Client: The target is excinuclease ABC subunit C from bacteria, possibly just one domain of it, and the binder is a nanobody, with both chains numbered sequentially from the first residue shown.
Target sequence: MITQMQEKQIRSGSIAGWWVYLLRLKDNSLYCGITNDPERRLKQHNQGTASRYTRTRLPAQMVFKAPCPDRPAALKLEKQIKGLKKIQKEIMVKSGRLPTFLSEAK
Starting nanobody: QVQLQESGGGLVQAGGSLRLSCAASGNISNIISMGWYRQAPGKEREFVAAIYFLGLKFYADSVKGRFTISRDNAKNTVYLQMNSLKPEDTAVYYCASNAGEYWGQGTQVTVSS

Modelled complex:
């Protein structure tokens, strides 16, 4: 148990340089953004210094993140996620899947 | 836990082709991306290609136009078609889910001149 958690933490920190994320806000809405440091970015949001939209809807909780190889990839994935219907985003957040990688998003 | 099993590596002459496969099993419902990384001796592991749950594909500049990533959802498998191989492509190729949350054991690709 503890060894697998340590290995997971090491792997998660060693390769990904950028992330697309979703925040759950106080009004139950979802906010999508990108960052090179998810922990720092969440703190910035909750400090009220990150976005006018989230500042009035605190506290925020990070409920989804997707690692990306670089910033251009994160921007493209962010655009696709922002284009999803709310129900699709909610399914994604609730299950950690759907559209899942190995299921068709049809 | 997710298990990733690579196959398809081997020895090939420069200019040749190989197709790598990565089969995913276990708790695959949490996979949002699968991809390939490679590591040559004495070098850091580097990104090669990835495919995401919305069908977006990403490639390192060094492999664009030569490598193609694809998936077969019925088999829970991702493929890397490697064409026009060069000696510089020689490396251990690792399958990874979610940009490194889980890793396969790796498969050796050796490109001879």
């Amino acid at each position: 148990m503890i060894t697998q958690m340590q290995e997971k933490q090491i792997r998660s920190g060693s390769i990904a340089g950028w992330w697309v994320y979703l925040l759950r806000l106080k009004d139950n809405s979802l906010y999508c953004g990108i960052t090179n440091d998810p922990e720092r970015r969440l703190k910035q949001h909750n400090q009220g210094t990150a976005s006018r939209y989230t500042r009035t809807r605190l506290p925020a909780q990070m409920v989804f993140k997707a690692p990306c190889p670089d910033r251009p990839a994160a921007l493209k994935l962010e655009k696709q996620i922002k284009g999803l219907k709310k129900i699709q985003k909610e399914i994604m957040v609730k299950s950690g899947r759907l559209p899942t990688f190995l299921s068709e998003a049809k | 836990q997710v298990q990733l099993q690579e196959s398809g590596g081997g020895l090939v002459q420069a200019g040749g082709s190989l197709r790598l496969s990565c089969a995913a099993s276990g708790n695959i419902s949490n996979i949002i991306s699968m991809g390939w990384y490679r590591q040559a001796p004495g070098k850091e592991r580097e990104f090669v290609a990835a495919i995401y749950f919305l069908g977006l594909k990403f490639y390192a500049d060094s492999v664009k136009g030569r490598f193609t990533i694809s998936r077969d959802n019925a088999k829970n498998t991702v493929y890397l078609q490697m064409n026009s191989l060069k000696p510089e492509d020689t490396a251990v190729y690792y399958c990874a889910s979610n940009a490194g949350e889980y890793w396969g054991q790796g498969t050796q690709v050796t490109v001879s001149s």
The structures and outcomes we discuss are a prediction model's reading of the interface, not measurements from a laboratory. The first variant joins two mutations, Ile31→Phe/Ala99→Ile, in CDR1 and CDR3. How does it compare with the start?

Consultant: The modelled interaction gets stronger, so this variant becomes the current lead. In CDR3, Ala99 touches only the target's Pro67. Ile99 reaches Ile15, Ala16, Pro67, Cys68 and Pro69, and its backbone hydrogen-bonds with the backbone of Ile15. In CDR1, residue 31 moves from the target's Phe101 to Leu102. A larger hydrophobic side chain at 99 plausibly helps in this nonpolar patch, but the pair alone cannot divide the credit.

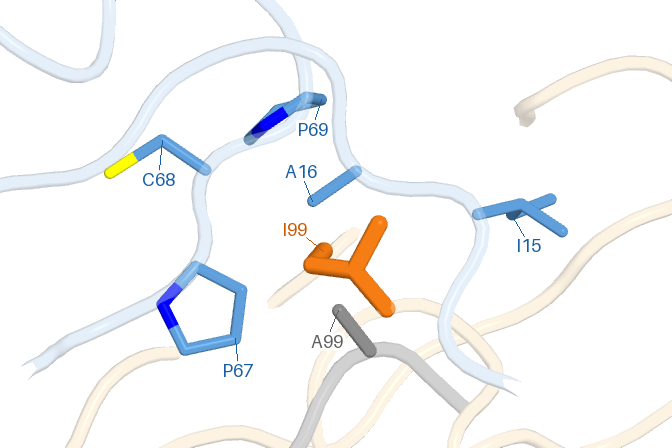
Ala99→Ile, with the old side chain in gray, the new one in orange and target residues Ile15, Ala16, Pro67, Cys68 and Pro69 in blue. Only one of the repeated predictions is pictured each time, with dashes for its possible hydrogen bonds; the discussion ignores those that don't recur across predictions.

Client: Next door in CDR3, what does Gly100→Tyr do?

Consultant: It is predicted to be strongly deleterious, and the current lead stays. Gly100 makes only light contact with the target's Gly13 and Ser14. With Tyr100, the model no longer settles on a reliable placement, so no new contacts can be read. Tyrosine's bulk may simply not fit where glycine has no side chain at all.

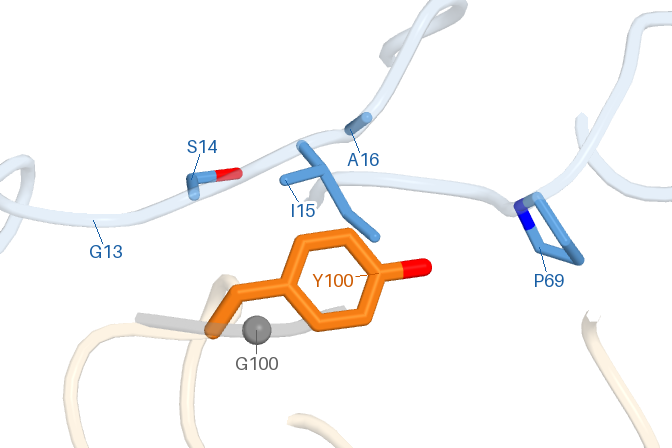
Gly100→Tyr, laid onto the earlier design's pose, near target residues Gly13, Ser14, Ile15, Ala16 and Pro69.

Client: In CDR2, Leu54→Gln swaps a hydrophobic side chain for a polar one. What follows?

Consultant: The modelled interaction gets weaker, and the lead is unchanged. Leu54 lies against the target's Gln80 and Leu84, and its backbone hydrogen-bonds to Gln80. Gln54 keeps only faint contacts with Gln80, Leu84 and Glu104. The pose moves too: the binder's Phe53 gives up Ile81 and Met92 for Pro99, while Ile32 trades Phe64 for Pro67. A polar side chain probably gains less beside Leu84.

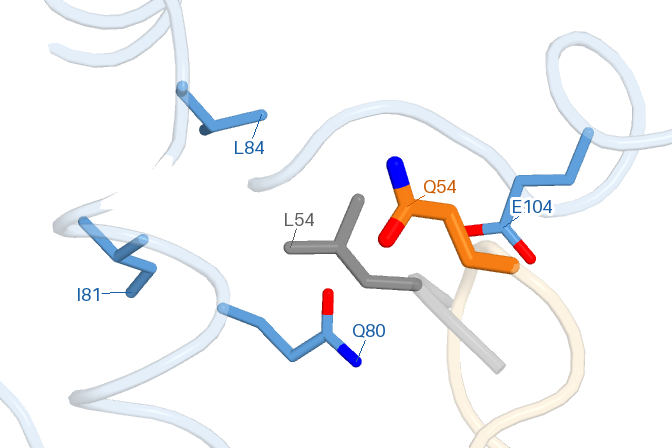
Leu54→Gln, with target residues Gln80, Ile81, Leu84 and Glu104.

Client: Phe31→Ile restores the original CDR1 residue while keeping Ile99. Does that matter?

Consultant: It is predicted to be neutral, and Phe31 stays in the current lead. Phe31 contacts the target's Leu102; Ile31 returns to Phe101 and adds a backbone-to-backbone hydrogen bond there, while the binder's Phe53 loses Leu98. Both side chains are hydrophobic, which may be why either serves. The result also suggests that Ala99→Ile accounts for most of the first variant's predicted gain.

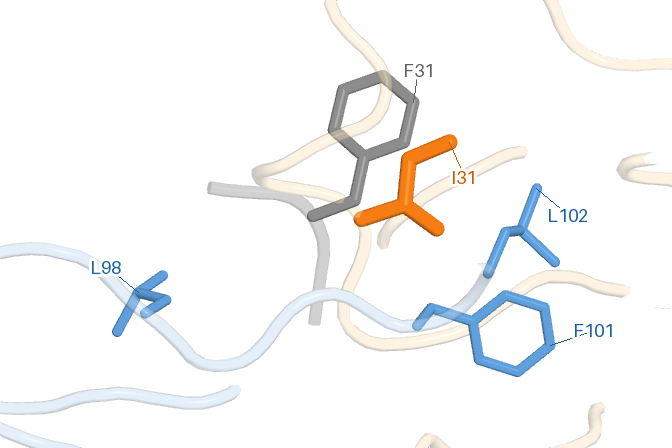
Phe31→Ile, with target residues Leu98, Phe101 and Leu102.

Client: Would an aromatic ring do in CDR3? Take Ile99→Phe.

Consultant: This one is predicted to be highly deleterious, so Ile99 remains. Ile99 sits among the target's Ile15, Ala16, Pro67, Cys68 and Pro69; with Phe99 the model finds no placement it trusts. Phenylalanine is hydrophobic as well, so the likelier problem is its larger, rigid ring.

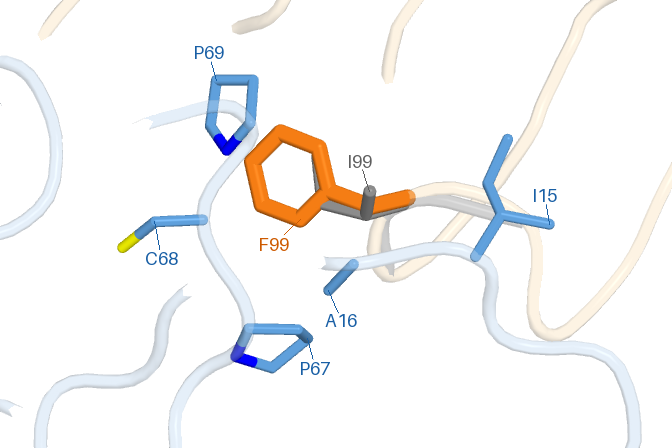
Ile99→Phe, laid onto the earlier design's pose, with target residues Ile15, Ala16, Pro67, Cys68 and Pro69.

Client: Leu56→Met, in CDR2, exchanges one hydrophobic residue for another. What is the outcome?

Consultant: The modelled interaction gets weaker, and the lead holds. Leu56 rests on Lys76, Leu77 and Gln80 of a target helix. Met56 keeps Lys76 and Gln80 but loses Leu77, and as the pose shifts the binder's Met34 also leaves Phe101. Losing the hydrophobic partner Leu77 may explain part of the drop.

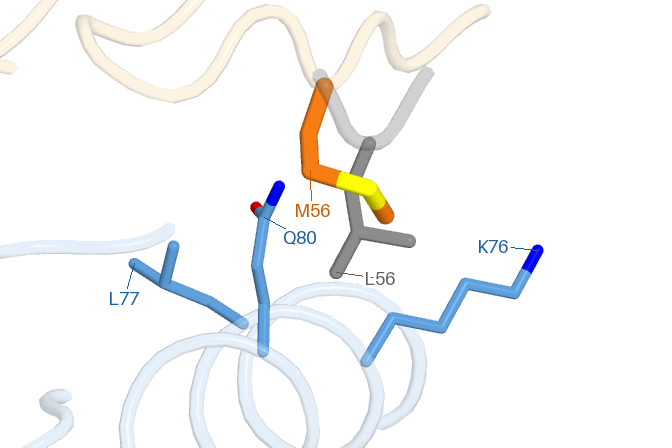
Leu56→Met, with target residues Lys76, Leu77 and Gln80.

Client: Phe58→Val trims a ring at the end of CDR2. How does it fare?

Consultant: It is predicted to be beneficial, and Val58 joins the current lead. Phe58 contacts the target's Ala73 and Lys76, whereas Val58 keeps only Ala73. Elsewhere, Tyr52 loses Pro69, Leu56 loses Gln80, and the backbone hydrogen bond from Leu54 to Gln80 disappears. The contacts therefore do not explain the gain.

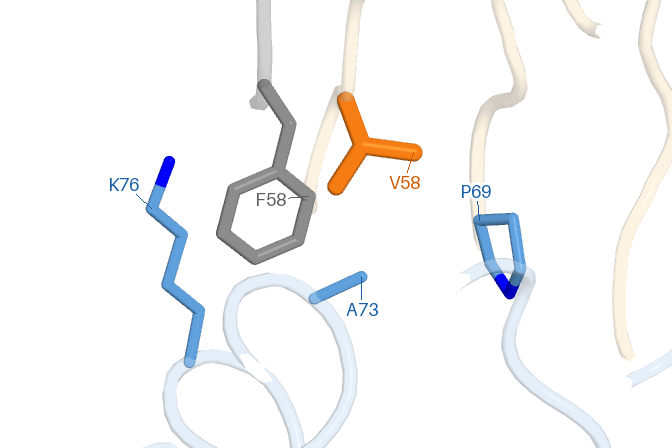
Phe58→Val, with target residues Pro69, Ala73 and Lys76.

Client: And Met34→Ile, in CDR1?

Consultant: Another mutation predicted to be beneficial; the current lead now carries Ile34. Neither Met34 nor Ile34 holds a steady contact with the target. The pose shifts, and the binder's Phe53 picks up Pro99. Any benefit is therefore probably indirect, perhaps through how the more compact isoleucine side chain supports its neighbors.

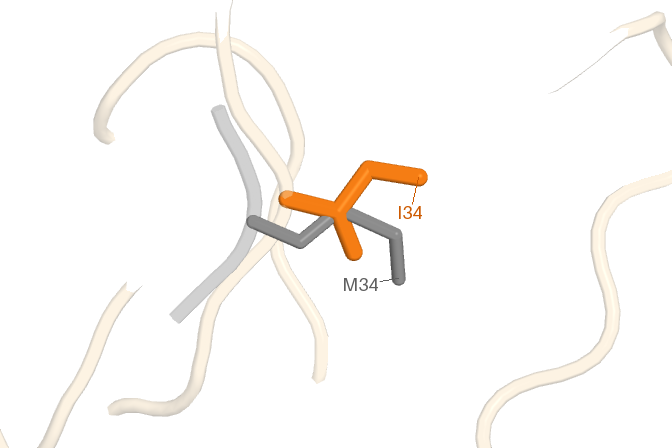
Met34→Ile, where no target residue is close enough to be drawn.

Client: Gly55→Arg puts a long, charged side chain at the tip of CDR2. What does the model make of it?

Consultant: The modelled interaction gets weaker, and Gly55 stays. Glycine has no steady target contact here, and Arg55 only grazes Leu84, Gln88, Leu98 and Ser103. The shifted pose does gain hydrogen bonds to the target's Arg97, from the backbone of Ser29 and from Asn30, and Leu56 regains Gln80. But Ile32 loses Phe64, and Phe53 loses Ile81 and Pro99. Those hydrophobic losses may outweigh the polar gains.

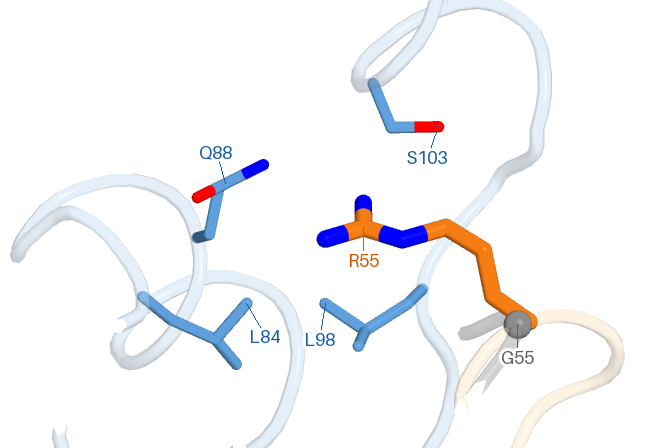
Gly55→Arg, with the old binder laid onto the new pose and target residues Leu84, Gln88, Leu98 and Ser103.

Client: Consider a double variant, Leu56→Ser/Glu101→Asp, spanning CDR2 and CDR3.

Consultant: It is predicted to be severely deleterious, leaving the lead as it was. Leu56 sits on the target's Lys76 and Leu77, while Glu101 only brushes Ser12. With both changes, the model offers no dependable pose. Losing a hydrophobic side chain at 56 is a plausible cause, but this pair cannot separate the two effects.

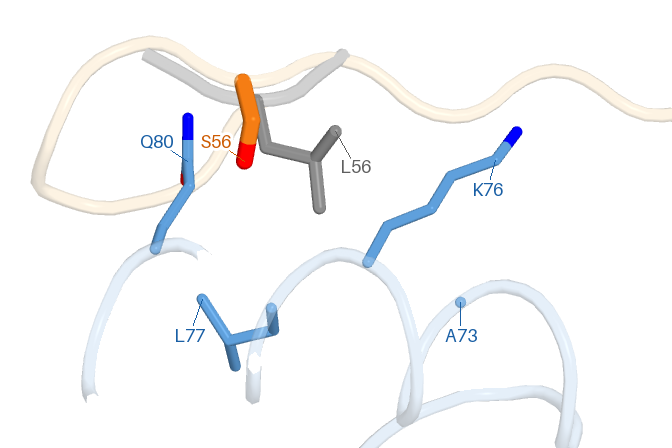
Leu56→Ser from the double variant, laid onto the earlier design's pose, with target residues Ala73, Lys76, Leu77 and Gln80.

Client: Then Leu56→Asp alone: could a negative charge suit the neighboring Lys76?

Consultant: Not according to the model: the modelled interaction gets far weaker, and Leu56 is retained. Its contacts with Lys76 and Leu77 have no trustworthy counterpart, because the pose with Asp56 is unresolved. Opposite charge near Lys76 evidently does not rescue the design; a small, charged side chain is likely a poor match for Leu77.

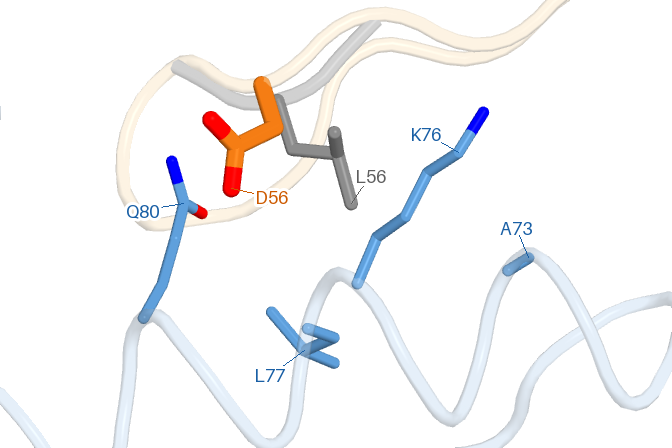
Leu56→Asp, laid onto the earlier design's pose, with target residues Ala73, Lys76, Leu77 and Gln80.

Client: Back at the CDR2 tip, what about an aromatic residue, Gly55→Tyr?

Consultant: Strongly deleterious, by the prediction, so glycine remains in the lead. Gly55 has no steady contact to lose, yet Tyr55 leaves the model without a confident placement. Added bulk at this position may be hard to accommodate.

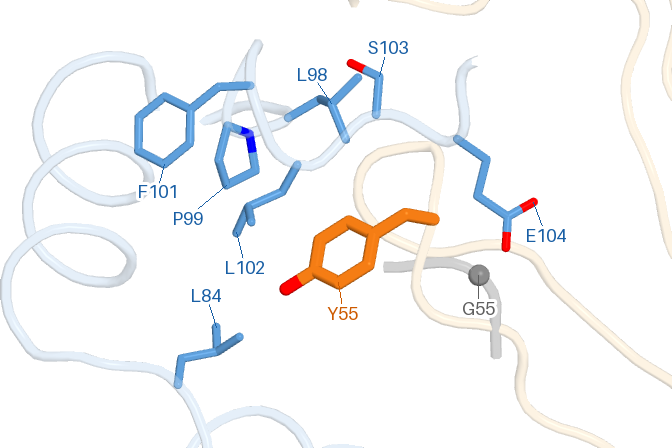
Gly55→Tyr, with target residues Leu84, Leu98, Pro99, Phe101, Leu102, Ser103 and Glu104.

Client: Glu101→Tyr, in CDR3, removes a charge and adds a ring. Does the prediction move?

Consultant: Hardly; it is predicted to be neutral, and the lead keeps Glu101. Glu101 lightly touches the target's Ser12, while Tyr101 rests on Gly13. One small contact replaces another, which fits the flat result.

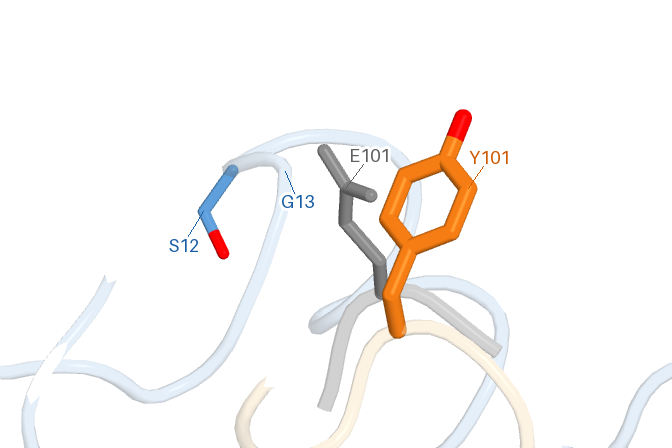
Glu101→Tyr, with target residues Ser12 and Gly13.

Client: Ile32→Asn brings a polar side chain into CDR1. What happens?

Consultant: The modelled interaction gets much weaker, and Ile32 stays. Ile32 lies against Phe64, Ala66 and Pro67 on a target strand. Asn32 moves to Arg97 and Leu98, with its side chain hydrogen-bonding to the backbone of Leu98. The binder's Glu101 also gains a salt bridge with Arg11. Meanwhile Tyr52 loses Cys68, and Phe53 loses Ile81 and Met92. The new polar contacts probably cannot repay the lost hydrophobic ones.

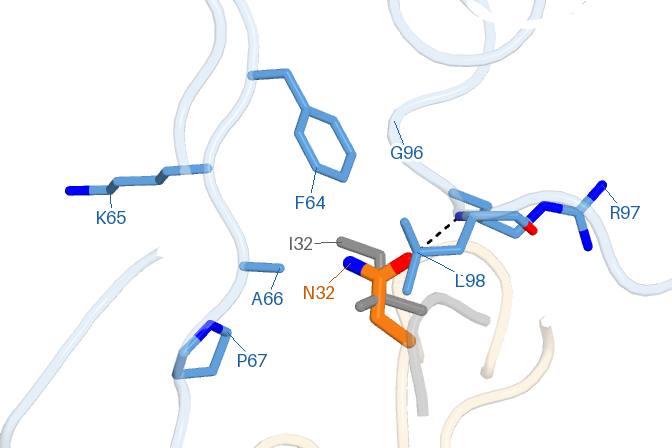
Ile32→Asn, with target residues Phe64, Lys65, Ala66, Pro67, Gly96, Arg97 and Leu98.

Client: Now two CDR2 mutations together, Phe53→Val/Leu56→Thr.

Consultant: The pair is predicted to be highly deleterious, and the lead does not change. Phe53 spans Ile81, Met92, Leu98 and Pro99; Val53 reaches only Leu98 and Thr100. Thr56 keeps Lys76 and hydrogen-bonds to Gln80, but loses Leu77. The pose also shifts, with Ile32 leaving Phe64 and Leu54 leaving Ile81 and Leu84, though both gain Leu98. Reduced hydrophobic contact is a likely factor, but the two mutations' shares are unknown.

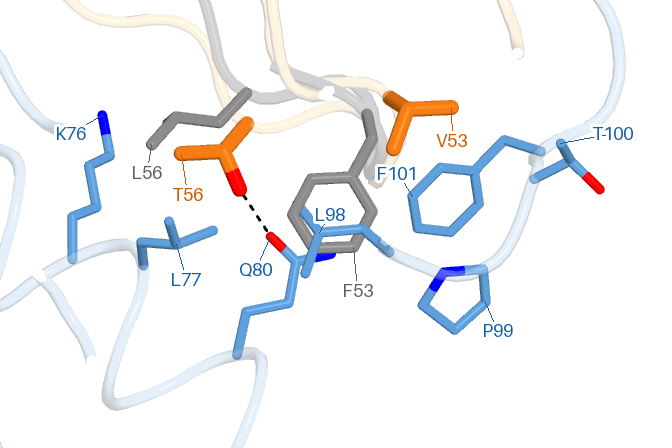
Phe53→Val/Leu56→Thr, with target residues Lys76, Leu77, Gln80, Leu98, Pro99, Thr100 and Phe101.

Client: Finally for CDR3, what does Asn98→Val do?

Consultant: It is predicted to be markedly deleterious, so Asn98 stays. Asn98 only skims the target's Pro67, and Val98 does little more, skimming Pro67 and Leu98. The larger change is in the pose: Tyr52 gains Leu98 and Phe53 gains Leu77 and Leu84, but Ile32 loses Phe64, Ala66 and Pro67. Losing that CDR1 anchor may be the main cost.

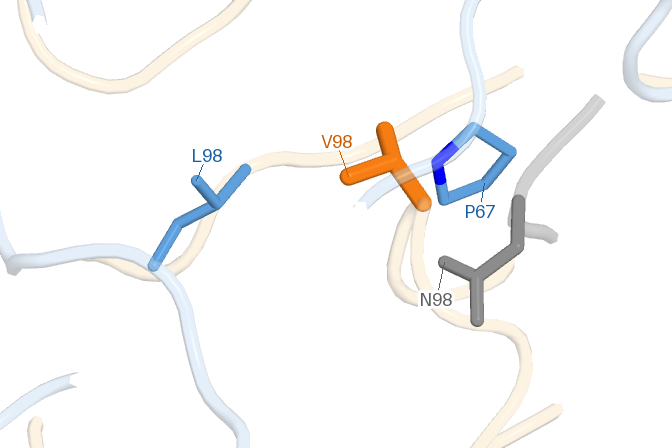
Asn98→Val, with target residues Pro67 and Leu98.

Client: Which design stands at the end, and what does this target want from a binder?

Consultant: The best design carries Ile31→Phe, Met34→Ile, Phe58→Val and Ala99→Ile, and its modelled interaction is far stronger than the start's.
Final nanobody: QVQLQESGGGLVQAGGSLRLSCAASGNISNFISIGWYRQAPGKEREFVAAIYFLGLKVYADSVKGRFTISRDNAKNTVYLQMNSLKPEDTAVYYCASNIGEYWGQGTQVTVSS

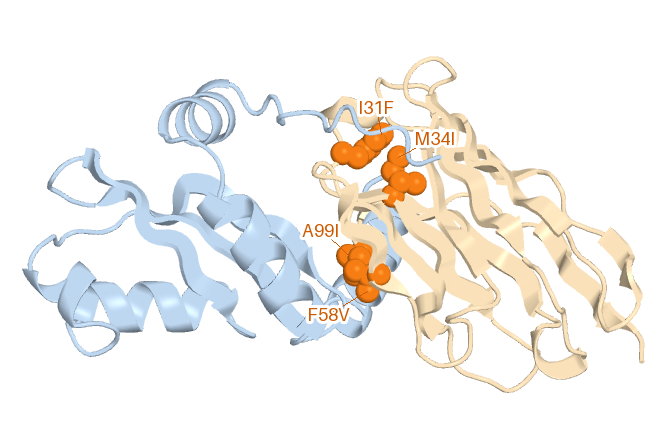
The whole final complex, with the target in pale blue, the binder in pale orange and the side chains that differ from the start as orange spheres.

Consultant: The predictions favor a hydrophobic binder surface that fits closely. Ile32 covers the target's Phe64, Ala66 and Pro67, and asparagine is a poor substitute. Leu54 and Leu56 line the helix around Leu77, Gln80 and Leu84; at 54 glutamine is weaker, and at 56 methionine is weaker and aspartate much worse. Phe53 bridges that helix and the Leu98–Pro99 loop, and keeping its large ring looks prudent, though valine was tried only alongside Thr56. At 99, isoleucine seems to suit the patch from Ile15 to Pro69, while phenylalanine does not.

Size matters as much as polarity. Gly55 and Gly100 are best left alone, since the bulkier residues tried there are all unfavorable. Asn98 is also worth keeping, despite its slight contact. Val58 and Ile34 are preferred for reasons the contacts do not show. Positions 31 and 101 look more tolerant: phenylalanine and isoleucine score alike at the first, glutamate and tyrosine at the second. Tyr52, whose side chain hydrogen-bonds to the backbone of Pro67, is untested but sensible to preserve. Above all, avoid trading buried hydrophobic contacts for new polar ones: here, added hydrogen bonds or a salt bridge never make up for that loss.